User: The target is a TIGR01244 family sulfur transferase from Alphaproteobacteria.

Target sequence: MDIRPITPDFAASPQISVADVATAAAQGYRTLICNRPDGEEPGQPDWAAIEAAAKAAGMETFFLPVSNAVGLTLDTVEGFEAALANAPKPVLAYCRSGTRSTMAWGVASASTTDPDTLVEAASKFGYDLNGLRPAMDSRRG

Starting minibinder sequence: MKKSLAEIKQEILKKHFGDKPESFTVLIKKEKNEITLLFTFLNDPKNRYAYAYYDLKTGKIRVERHR

Structure prediction before any mutation:
Amino acid sequence: MDIRPITPDFAASPQISVADVATAAAQGYRTLICNRPDGEEPGQPDWAAIEAAAKAAGMETFFLPVSNAVGLTLDTVEGFEAALANAPKPVLAYCRSGTRSTMAWGVASASTTDPDTLVEAASKFGYDLNGLRPAMDSRRG
Amino acid sequence: MKKSLAEIKQEILKKHFGDKPESFTVLIKKEKNEITLLFTFLNDPKNRYAYAYYDLKTGKIRVERHR
Repeated sequence: MDIRPITPDFAASPQISVADVATAAAQGYRTLICNRPDGEEPGQPDWAAIEAAAKAAGMETFFLPVSNAVGLTLDTVEGFEAALANAPKPVLAYCRSGTRSTMAWGVASASTTDPDTLVEAASKFGYDLNGLRPAMDSRRG
Repeated sequence: MKKSLAEIKQEILKKHFGDKPESFTVLIKKEKNEITLLFTFLNDPKNRYAYAYYDLKTGKIRVERHR
């Protein structure tokens, strides 16, 4: 399991296994967000199985899929923003590589956090959010 | 009624970005008659991006590229 703690309150990860969920809970993660649509690759665990394990471990769960066919929508950004504001911390989000989770986090967080700070935090784990600065700016009004 | 967001994205890609690397898009604005999509391109070392403005009434596309 390869958790990337972008901030004290938020971590991104590549795809996790059902078994990884208990490990994440033992490490203190209180909320699990899935940003990966079911069925992207053979052998990918279904969200239902991962969600069941997370709930059994006492985590809150959110299914906020981000696909290349649709990209990041306003509904997904708002859902991620609500989770970051209201769900128990720290939050773990995953997709295939962690990139979509980090992109969604960055755009959703931009309403309350300076984009320079978000880009810096993500860059420490190899996630380059500079292309999303216009989207981050749109969240700030 | 219309076209879905996925269909609009694919039309824009086909017409304006056909040979580009895989893109990631963000819907950044939705108005009554126009949507604005941000296109970024995965693994692009130059961090190029583009705005696409899609007219919901006419289907007209305007693209604004940035480097």

Advisor: Every structure here is a computed model, so each effect on binding is a prediction rather than a measurement.

User: Does the candidate with Leu27 to Tyr bind more tightly or more loosely than the starting design?

Advisor: Much more tightly, by prediction. Leu27, on the binder's first strand, makes a backbone hydrogen bond with target Leu72 and touches Leu74. Tyrosine keeps that bond, lies against the target loop at Val70, Gly71 and Thr73, and hydrogen-bonds to Val70's backbone. Binder Lys9 also gains contact with Val70. A broad ring with a polar tip seems to suit this exposed backbone, and the candidate becomes the baseline.

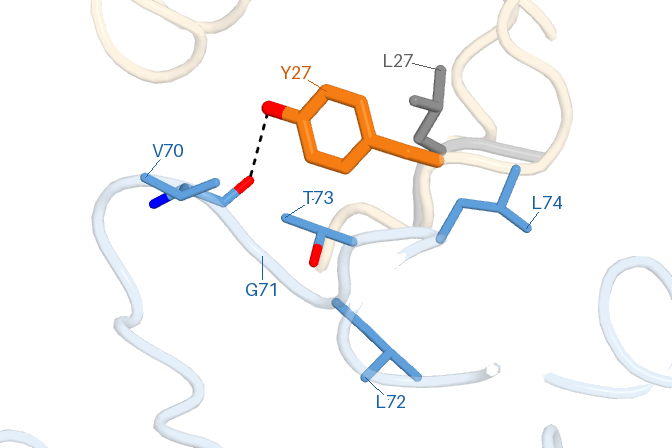
Leu27 to Tyr beside target Val70 through Leu74, with the old side chain gray, the new one orange and target residues blue. The close-ups each come from a single predicted structure, whose polar contacts are dashed; only those that persist from model to model count as bonds in the text.

User: Evaluate the effect on affinity of Ala6 to Glu, Lys9 to Tyr, Ser23 to Ile and Tyr27 to Val.

Advisor: Predicted affinity decreases sharply. In the binder's helix, Glu6 adds contact with target Val70, but Tyr9 lacks lysine's hydrogen bond to the backbone of target Asn68. Val27 gives up target Val70 and Gly71, touching Thr73 and Leu74. Position 23 has no lasting contact either way. The lost hydrogen bonds may matter, though the substitutions cannot be separated here.

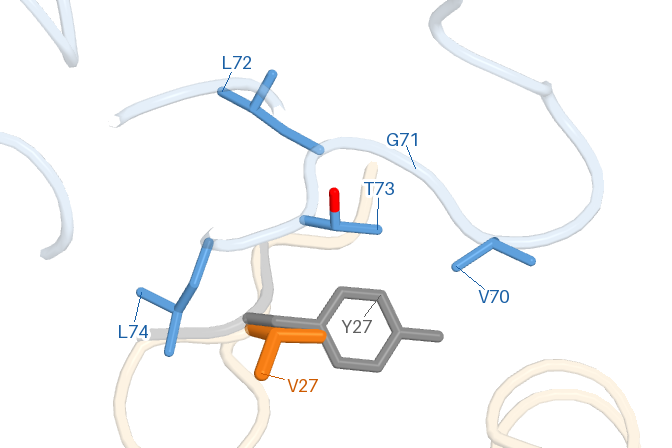
Tyr27 to Val beside target Val70 through Leu74.

User: How is the thermodynamic favorability of binding affected by Ala6 to Asp, Lys9 to Gln, Val26 to Ile and Leu38 to Phe?

Advisor: It goes far down in the prediction. In the baseline, Ala6 and Lys9 meet the target loop around Ala69, Val26 touches target Leu72 and Ala135, and Leu38, on the second strand, touches target Pro134 and Ala135. The candidate has no reliable bound arrangement, so its contacts cannot explain the loss.

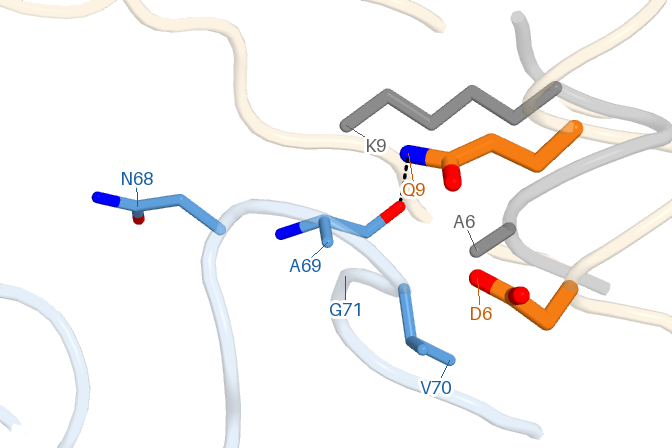
Lys9 to Gln and Ala6 to Asp near target Asn68 through Gly71.

User: After Phe24 to Tyr, Thr25 to Val, Tyr49 to Ile and Tyr51 to Phe, does the binder bind more or less avidly?

Advisor: Far less avidly, the models suggest. Phe24, on the first strand, nestles among target Val66, Leu72, Met103 and Leu132, while Tyr24 meets only Asn68 and Met103. Val25 merely grazes target Leu72, where Thr25 makes a backbone hydrogen bond. On the third strand, Ile49 trades target Pro134 for Gly131, and Phe51 touches Pro134 more steadily. The first strand looks unseated, but no single substitution can yet be blamed.

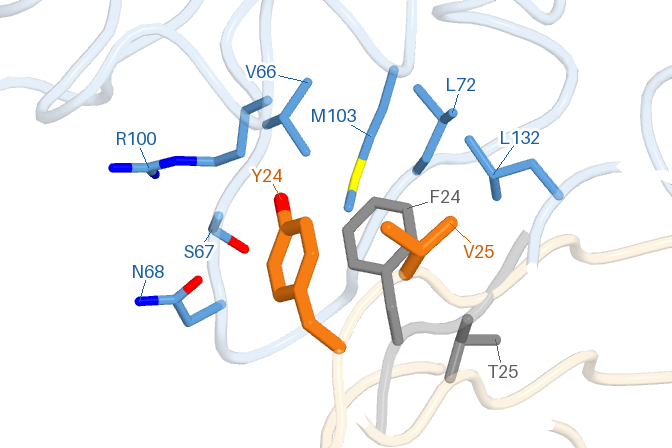
Phe24 to Tyr and Thr25 to Val with target Val66, Asn68, Leu72, Met103 and Leu132.

User: What happens to binding with Ser4 to Thr, Phe24 to Tyr, Tyr27 to Leu and Arg65 to Tyr?

Advisor: Predicted binding deteriorates greatly, and the complex cannot be modeled with confidence. Ser4 and Arg65 have no lasting target contact in the baseline. The other substitutions alter the ring in the target's hydrophobic pocket and undo the earlier gain at position 27, making them the likelier causes.

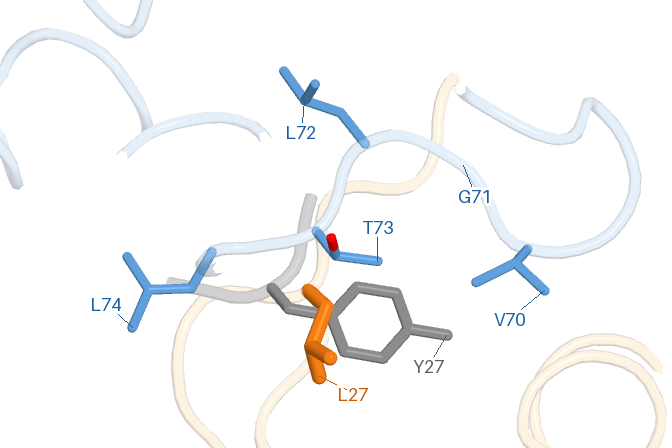
Tyr27 to Leu beside target Val70 through Leu74.

User: Is binding tighter or looser with Lys9 to Asn, Thr25 to Phe, Tyr27 to Ile and Tyr49 to Phe?

Advisor: Looser, by prediction. Asn9 hydrogen-bonds to the target backbone at Ala69 and Val70 instead of Asn68. Phe25 adds contact with target Asn68 and Gly71, and Phe49 keeps Pro134. Ile27 retains target Thr73 and the backbone bond to Leu72 but loses Val70 and Gly71. The additions apparently fail to offset the losses.

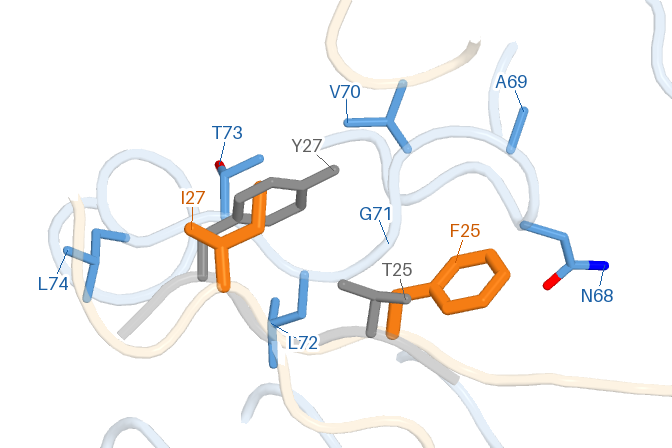
Tyr27 to Ile and Thr25 to Phe along target Asn68 through Leu74.

User: Evaluate the effect on affinity of Phe24 to Tyr alone.

Advisor: Computed affinity decreases sharply. Tyr24 keeps target Met103 but loses Val66, Leu72 and Leu132, and binder Tyr27 slips off target Gly71. The only addition is a hydroxyl, which probably finds neither room nor a hydrogen-bonding partner among these nonpolar side chains. This substitution could by itself account for the earlier losses in candidates carrying it.

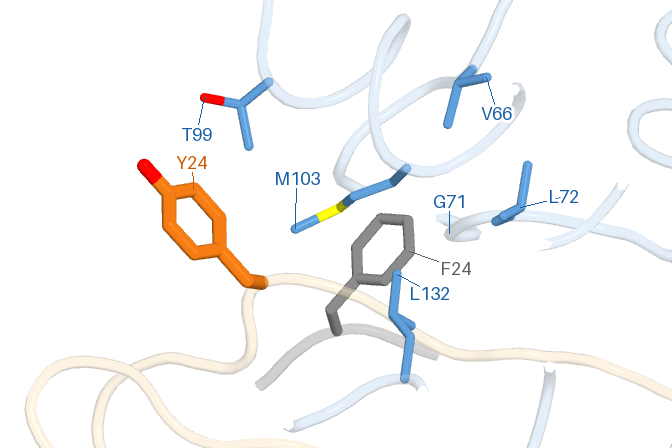
Phe24 to Tyr with target Val66, Leu72, Met103 and Leu132.

User: How do Leu5 to Ser, Lys9 to Val, Leu38 to Glu and Tyr51 to Phe affect the favorability of binding?

Advisor: Predicted favorability falls steeply, and no dependable complex emerges. In the baseline, Leu5 touches target Val70, Lys9 bonds to the target loop, and Tyr51 only brushes target Pro134. Valine cannot make lysine's side-chain hydrogen bond, and Glu38 would bring a charge against nonpolar target Pro134 and Ala135. Either could be costly, but neither is isolated.

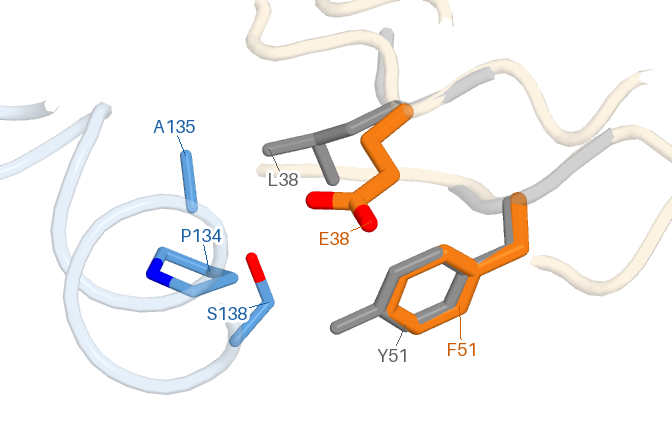
Leu38 to Glu and Tyr51 to Phe, overlaid on the baseline's pose, near target Pro134, Ala135 and Ser138.

User: After Phe24 to Trp, is binding more or less avid?

Advisor: Much less avid, the models indicate. Trp24 touches target Arg100 and Met103, leaving Val66, Leu72 and Leu132. Binder Tyr27 also loses its hydrogen bond to target Val70 and its contact with Gly71. The larger ring seems not to fit the pocket, disturbing the strand farther along.

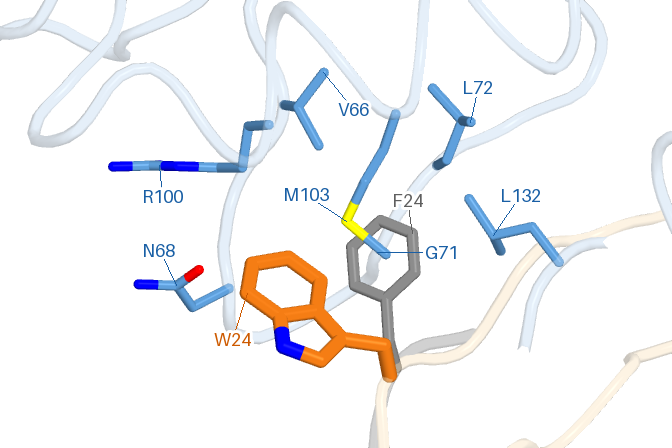
Phe24 to Trp with target Val66, Leu72, Arg100, Met103 and Leu132.

User: What happens to binding when the binder carries Phe24 to Thr?

Advisor: It is predicted to deteriorate greatly. Thr24 reaches only target Met103, and binder Tyr27 again loses target Gly71. Threonine is probably too short and polar to fill the pocket. Together with tyrosine and tryptophan, it suggests a site selective for both size and hydrophobicity.

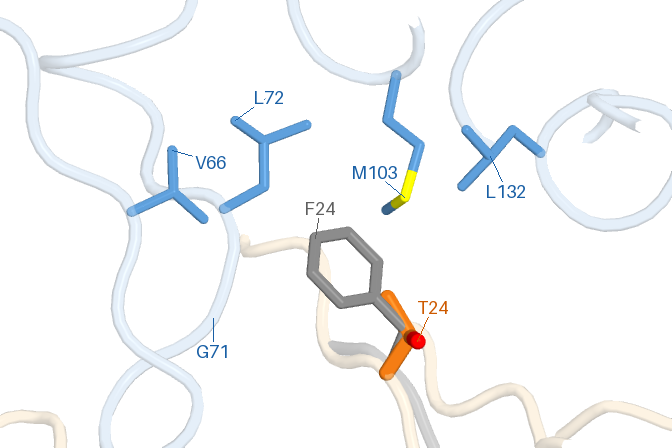
Phe24 to Thr with target Val66, Leu72, Met103 and Leu132.

User: Do Leu5 to Met, Ala6 to Leu, Lys9 to Asn and Leu38 to Val make binding tighter or looser?

Advisor: Far looser, in the models. Met5 loses target Val70, although Leu6 picks it up. Asn9 hydrogen-bonds to target Ala69 instead of Asn68 and gives up lysine's nonpolar contacts. The shorter Val38 keeps target Pro134 but loses Ala135. Contact thins at both the loop and the helix of the target, and these losses may add up.

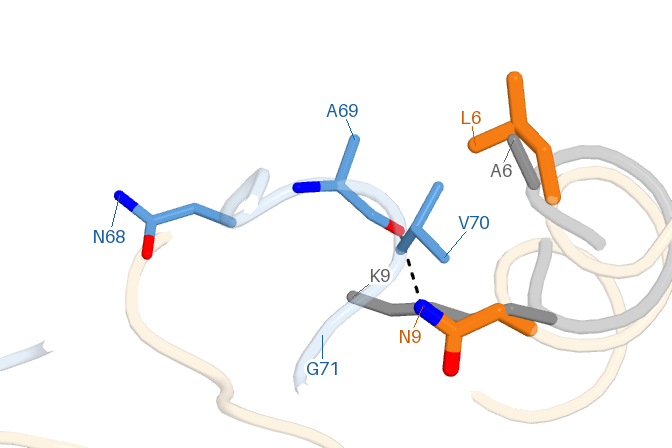
Lys9 to Asn and Ala6 to Leu near target Asn68 through Gly71.

User: Evaluate the effect on affinity of Leu5 to Asn, Phe24 to Leu, Tyr27 to His and Tyr49 to Leu.

Advisor: Expected affinity decreases sharply, with no trustworthy bound structure to inspect. The candidate replaces the baseline's rings at the hydrophobic pocket, the target loop and target Pro134, and puts a polar residue where Leu5 meets target Val70. Their separate costs are unknown.

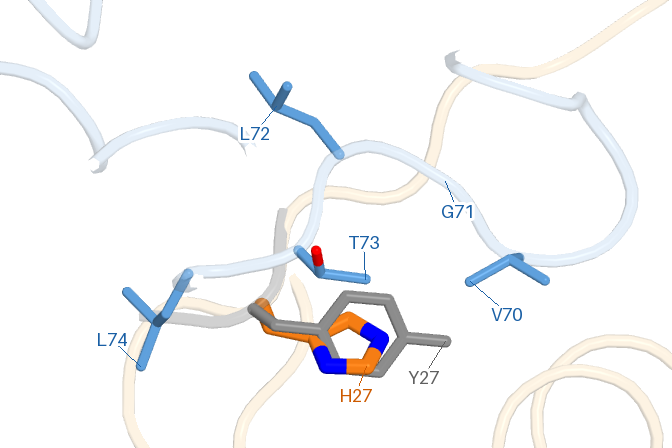
Tyr27 to His beside target Val70 through Leu74.

User: How does Tyr27 to Val alone affect the favorability of binding?

Advisor: It goes down, by prediction. Val27 keeps the backbone bond to target Leu72 and touches Thr73 and Leu74, but loses Gly71 and Val70, including the hydrogen bond. Binder Ala6 also leaves target Ala69. This supports the value of tyrosine's reach. The drop is smaller than when Val27 comes with substitutions at 6, 9 and 23, so those probably carry a cost too.

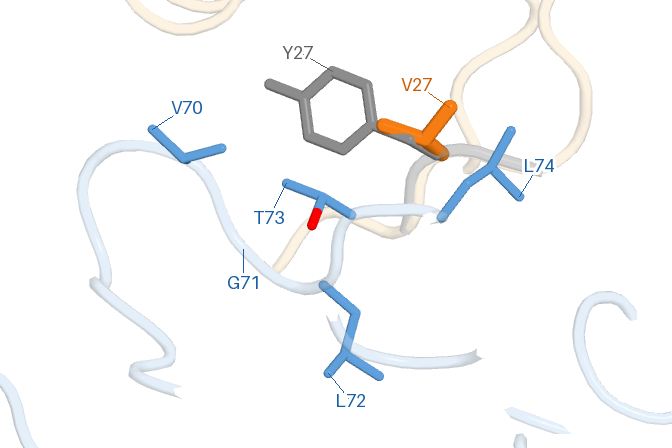
Tyr27 to Val with target Val70, Gly71, Leu72, Thr73 and Leu74.

User: After Thr25 to Val alone, is binding more or less avid?

Advisor: More avid, the models suggest, and this candidate becomes the baseline. Val25 keeps the backbone hydrogen bond to target Leu72, and binder Lys9 gains one to the backbone of target Ala69. Both threonine and valine favor strands, and valine shows no new contact of its own, so any benefit may be indirect.

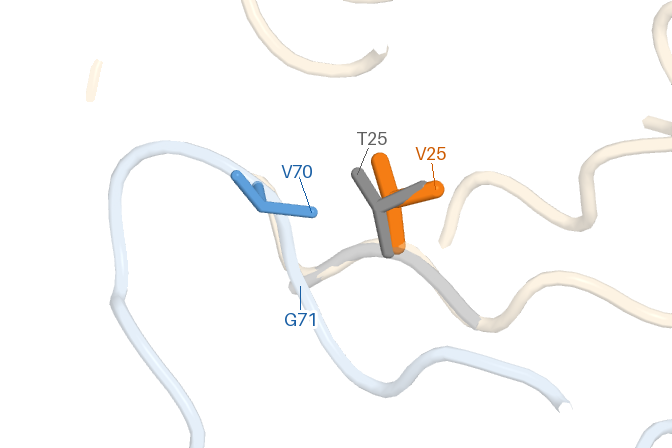
Thr25 to Val near target Val70 and Gly71.

User: What happens to binding with Arg65 to Tyr?

Advisor: Predicted binding stays about level. Neither side chain makes lasting target contact from this spot on the binder's fourth strand, which probably explains the indifference. The baseline keeps Arg65.

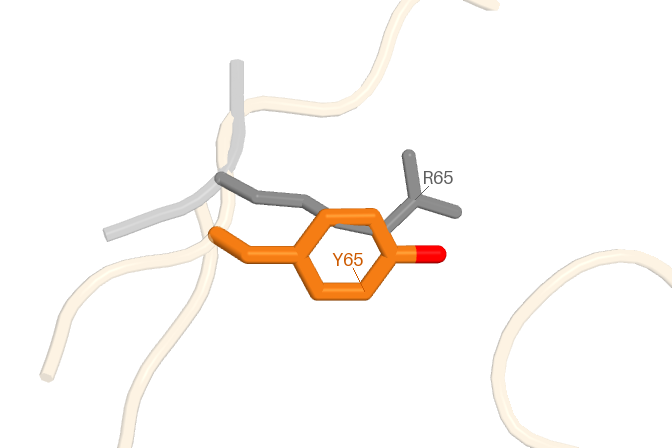
Arg65 to Tyr, with no target residue close enough to draw.

User: Is binding tighter or looser with Phe24 to Trp, Tyr27 to Phe, Ile28 to Leu and Tyr49 to Phe?

Advisor: Much looser, by prediction. Trp24 touches target Val66, Arg100 and Met103 but loses Gly71, Leu72 and Leu132. Phe27, lacking the hydroxyl, loses the hydrogen bond to target Val70 and contact with Gly71. Leu28 keeps target Ala135 but drops Ser138, while Phe49 still meets Pro134. Trp24 is costly even alone, so the others' effects remain uncertain.

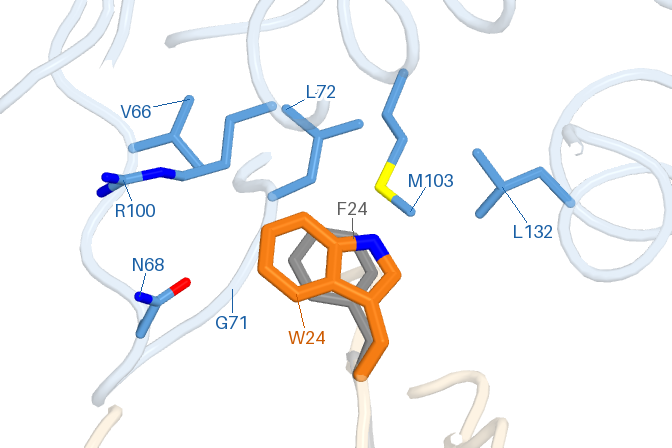
Phe24 to Trp with target Val66, Gly71, Leu72, Arg100, Met103 and Leu132.

User: Evaluate the effect of Val26 to Asp on affinity.

Advisor: Modeled affinity decreases sharply, and the binder finds no convincing placement. Val26 sits between target Leu72 and Ala135. Aspartate would bury a charge in that nonpolar space and is also a poor strand former, either of which could explain the result.

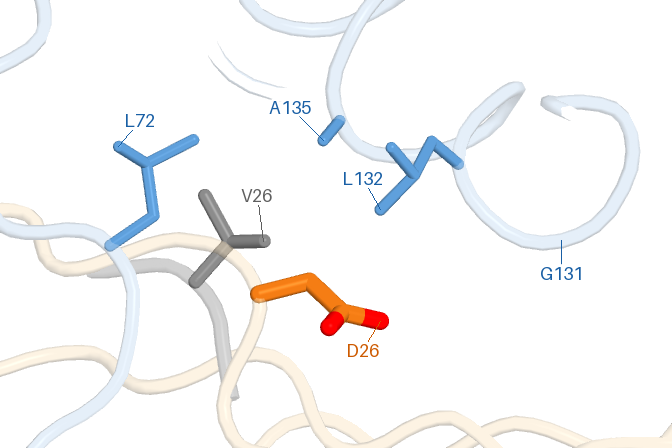
Val26 to Asp, overlaid on the baseline's pose, with target Leu72, Gly131, Leu132 and Ala135.

User: How do Lys9 to Arg, Lys20 to Tyr, Val25 to Thr and Lys46 to Glu affect the favorability of binding?

Advisor: Predicted favorability goes up, making this the new baseline. Arg9, long and positive like lysine, preserves the hydrogen bonds to the target backbone at Asn68 and Ala69 and the contacts with Ala69 and Val70. The restored Thr25 keeps the backbone bond to target Leu72. Binder loop positions 20 and 46 have no lasting target contact before or after. The contacts therefore do not explain the gain, and no single substitution earns the credit.

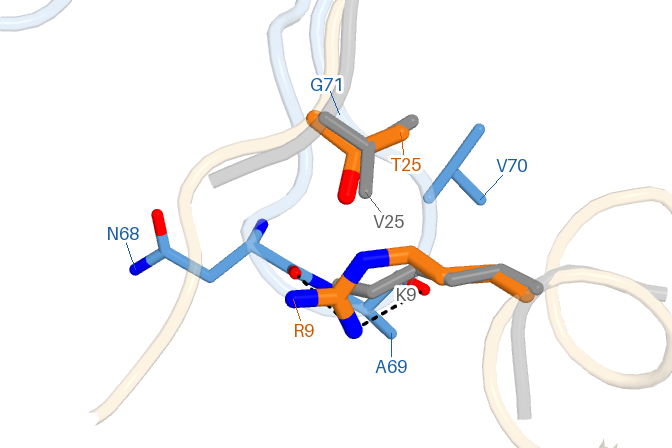
Lys9 to Arg and Val25 to Thr near target Asn68 through Gly71.

User: Which design is best overall, and what does this target want from a binder?

Advisor: That last candidate is best, with a confidently modeled interface and far better predicted binding than the start. It carries Lys9 to Arg, Lys20 to Tyr, Leu27 to Tyr and Lys46 to Glu.

Final sequence: MKKSLAEIRQEILKKHFGDYPESFTVYIKKEKNEITLLFTFLNDPENRYAYAYYDLKTGKIRVERHR

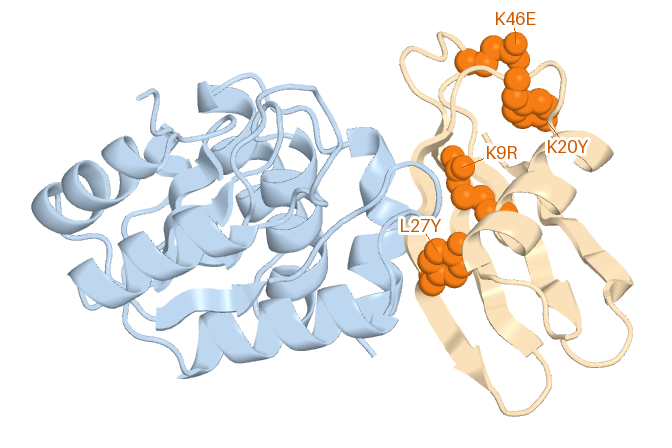
The final complex, with the target pale blue, the binder pale orange and side chains that differ from the start as orange spheres.

The predictions favor a binder strand that pairs with the backbone of target Leu72 through positions 25 and 27. Along it, they favor phenylalanine at 24 for the pocket of target Val66, Leu72, Met103 and Leu132, threonine or valine at 25, nonpolar valine at 26, and tyrosine at 27 to cover the target loop and hydrogen-bond to Val70.

The supporting positions are less firmly established because their substitutions come in groups. The favored designs have lysine or arginine at 9 reaching the target loop's backbone, with Leu5 and Ala6 alongside. Their Ile28, Leu38 and Tyr49 supply nonpolar surface against the target helix around Pro134 and Ala135.

The predictions argue against a larger or more polar side chain at 24, a negative charge at 26, and a smaller aliphatic residue in place of Tyr27.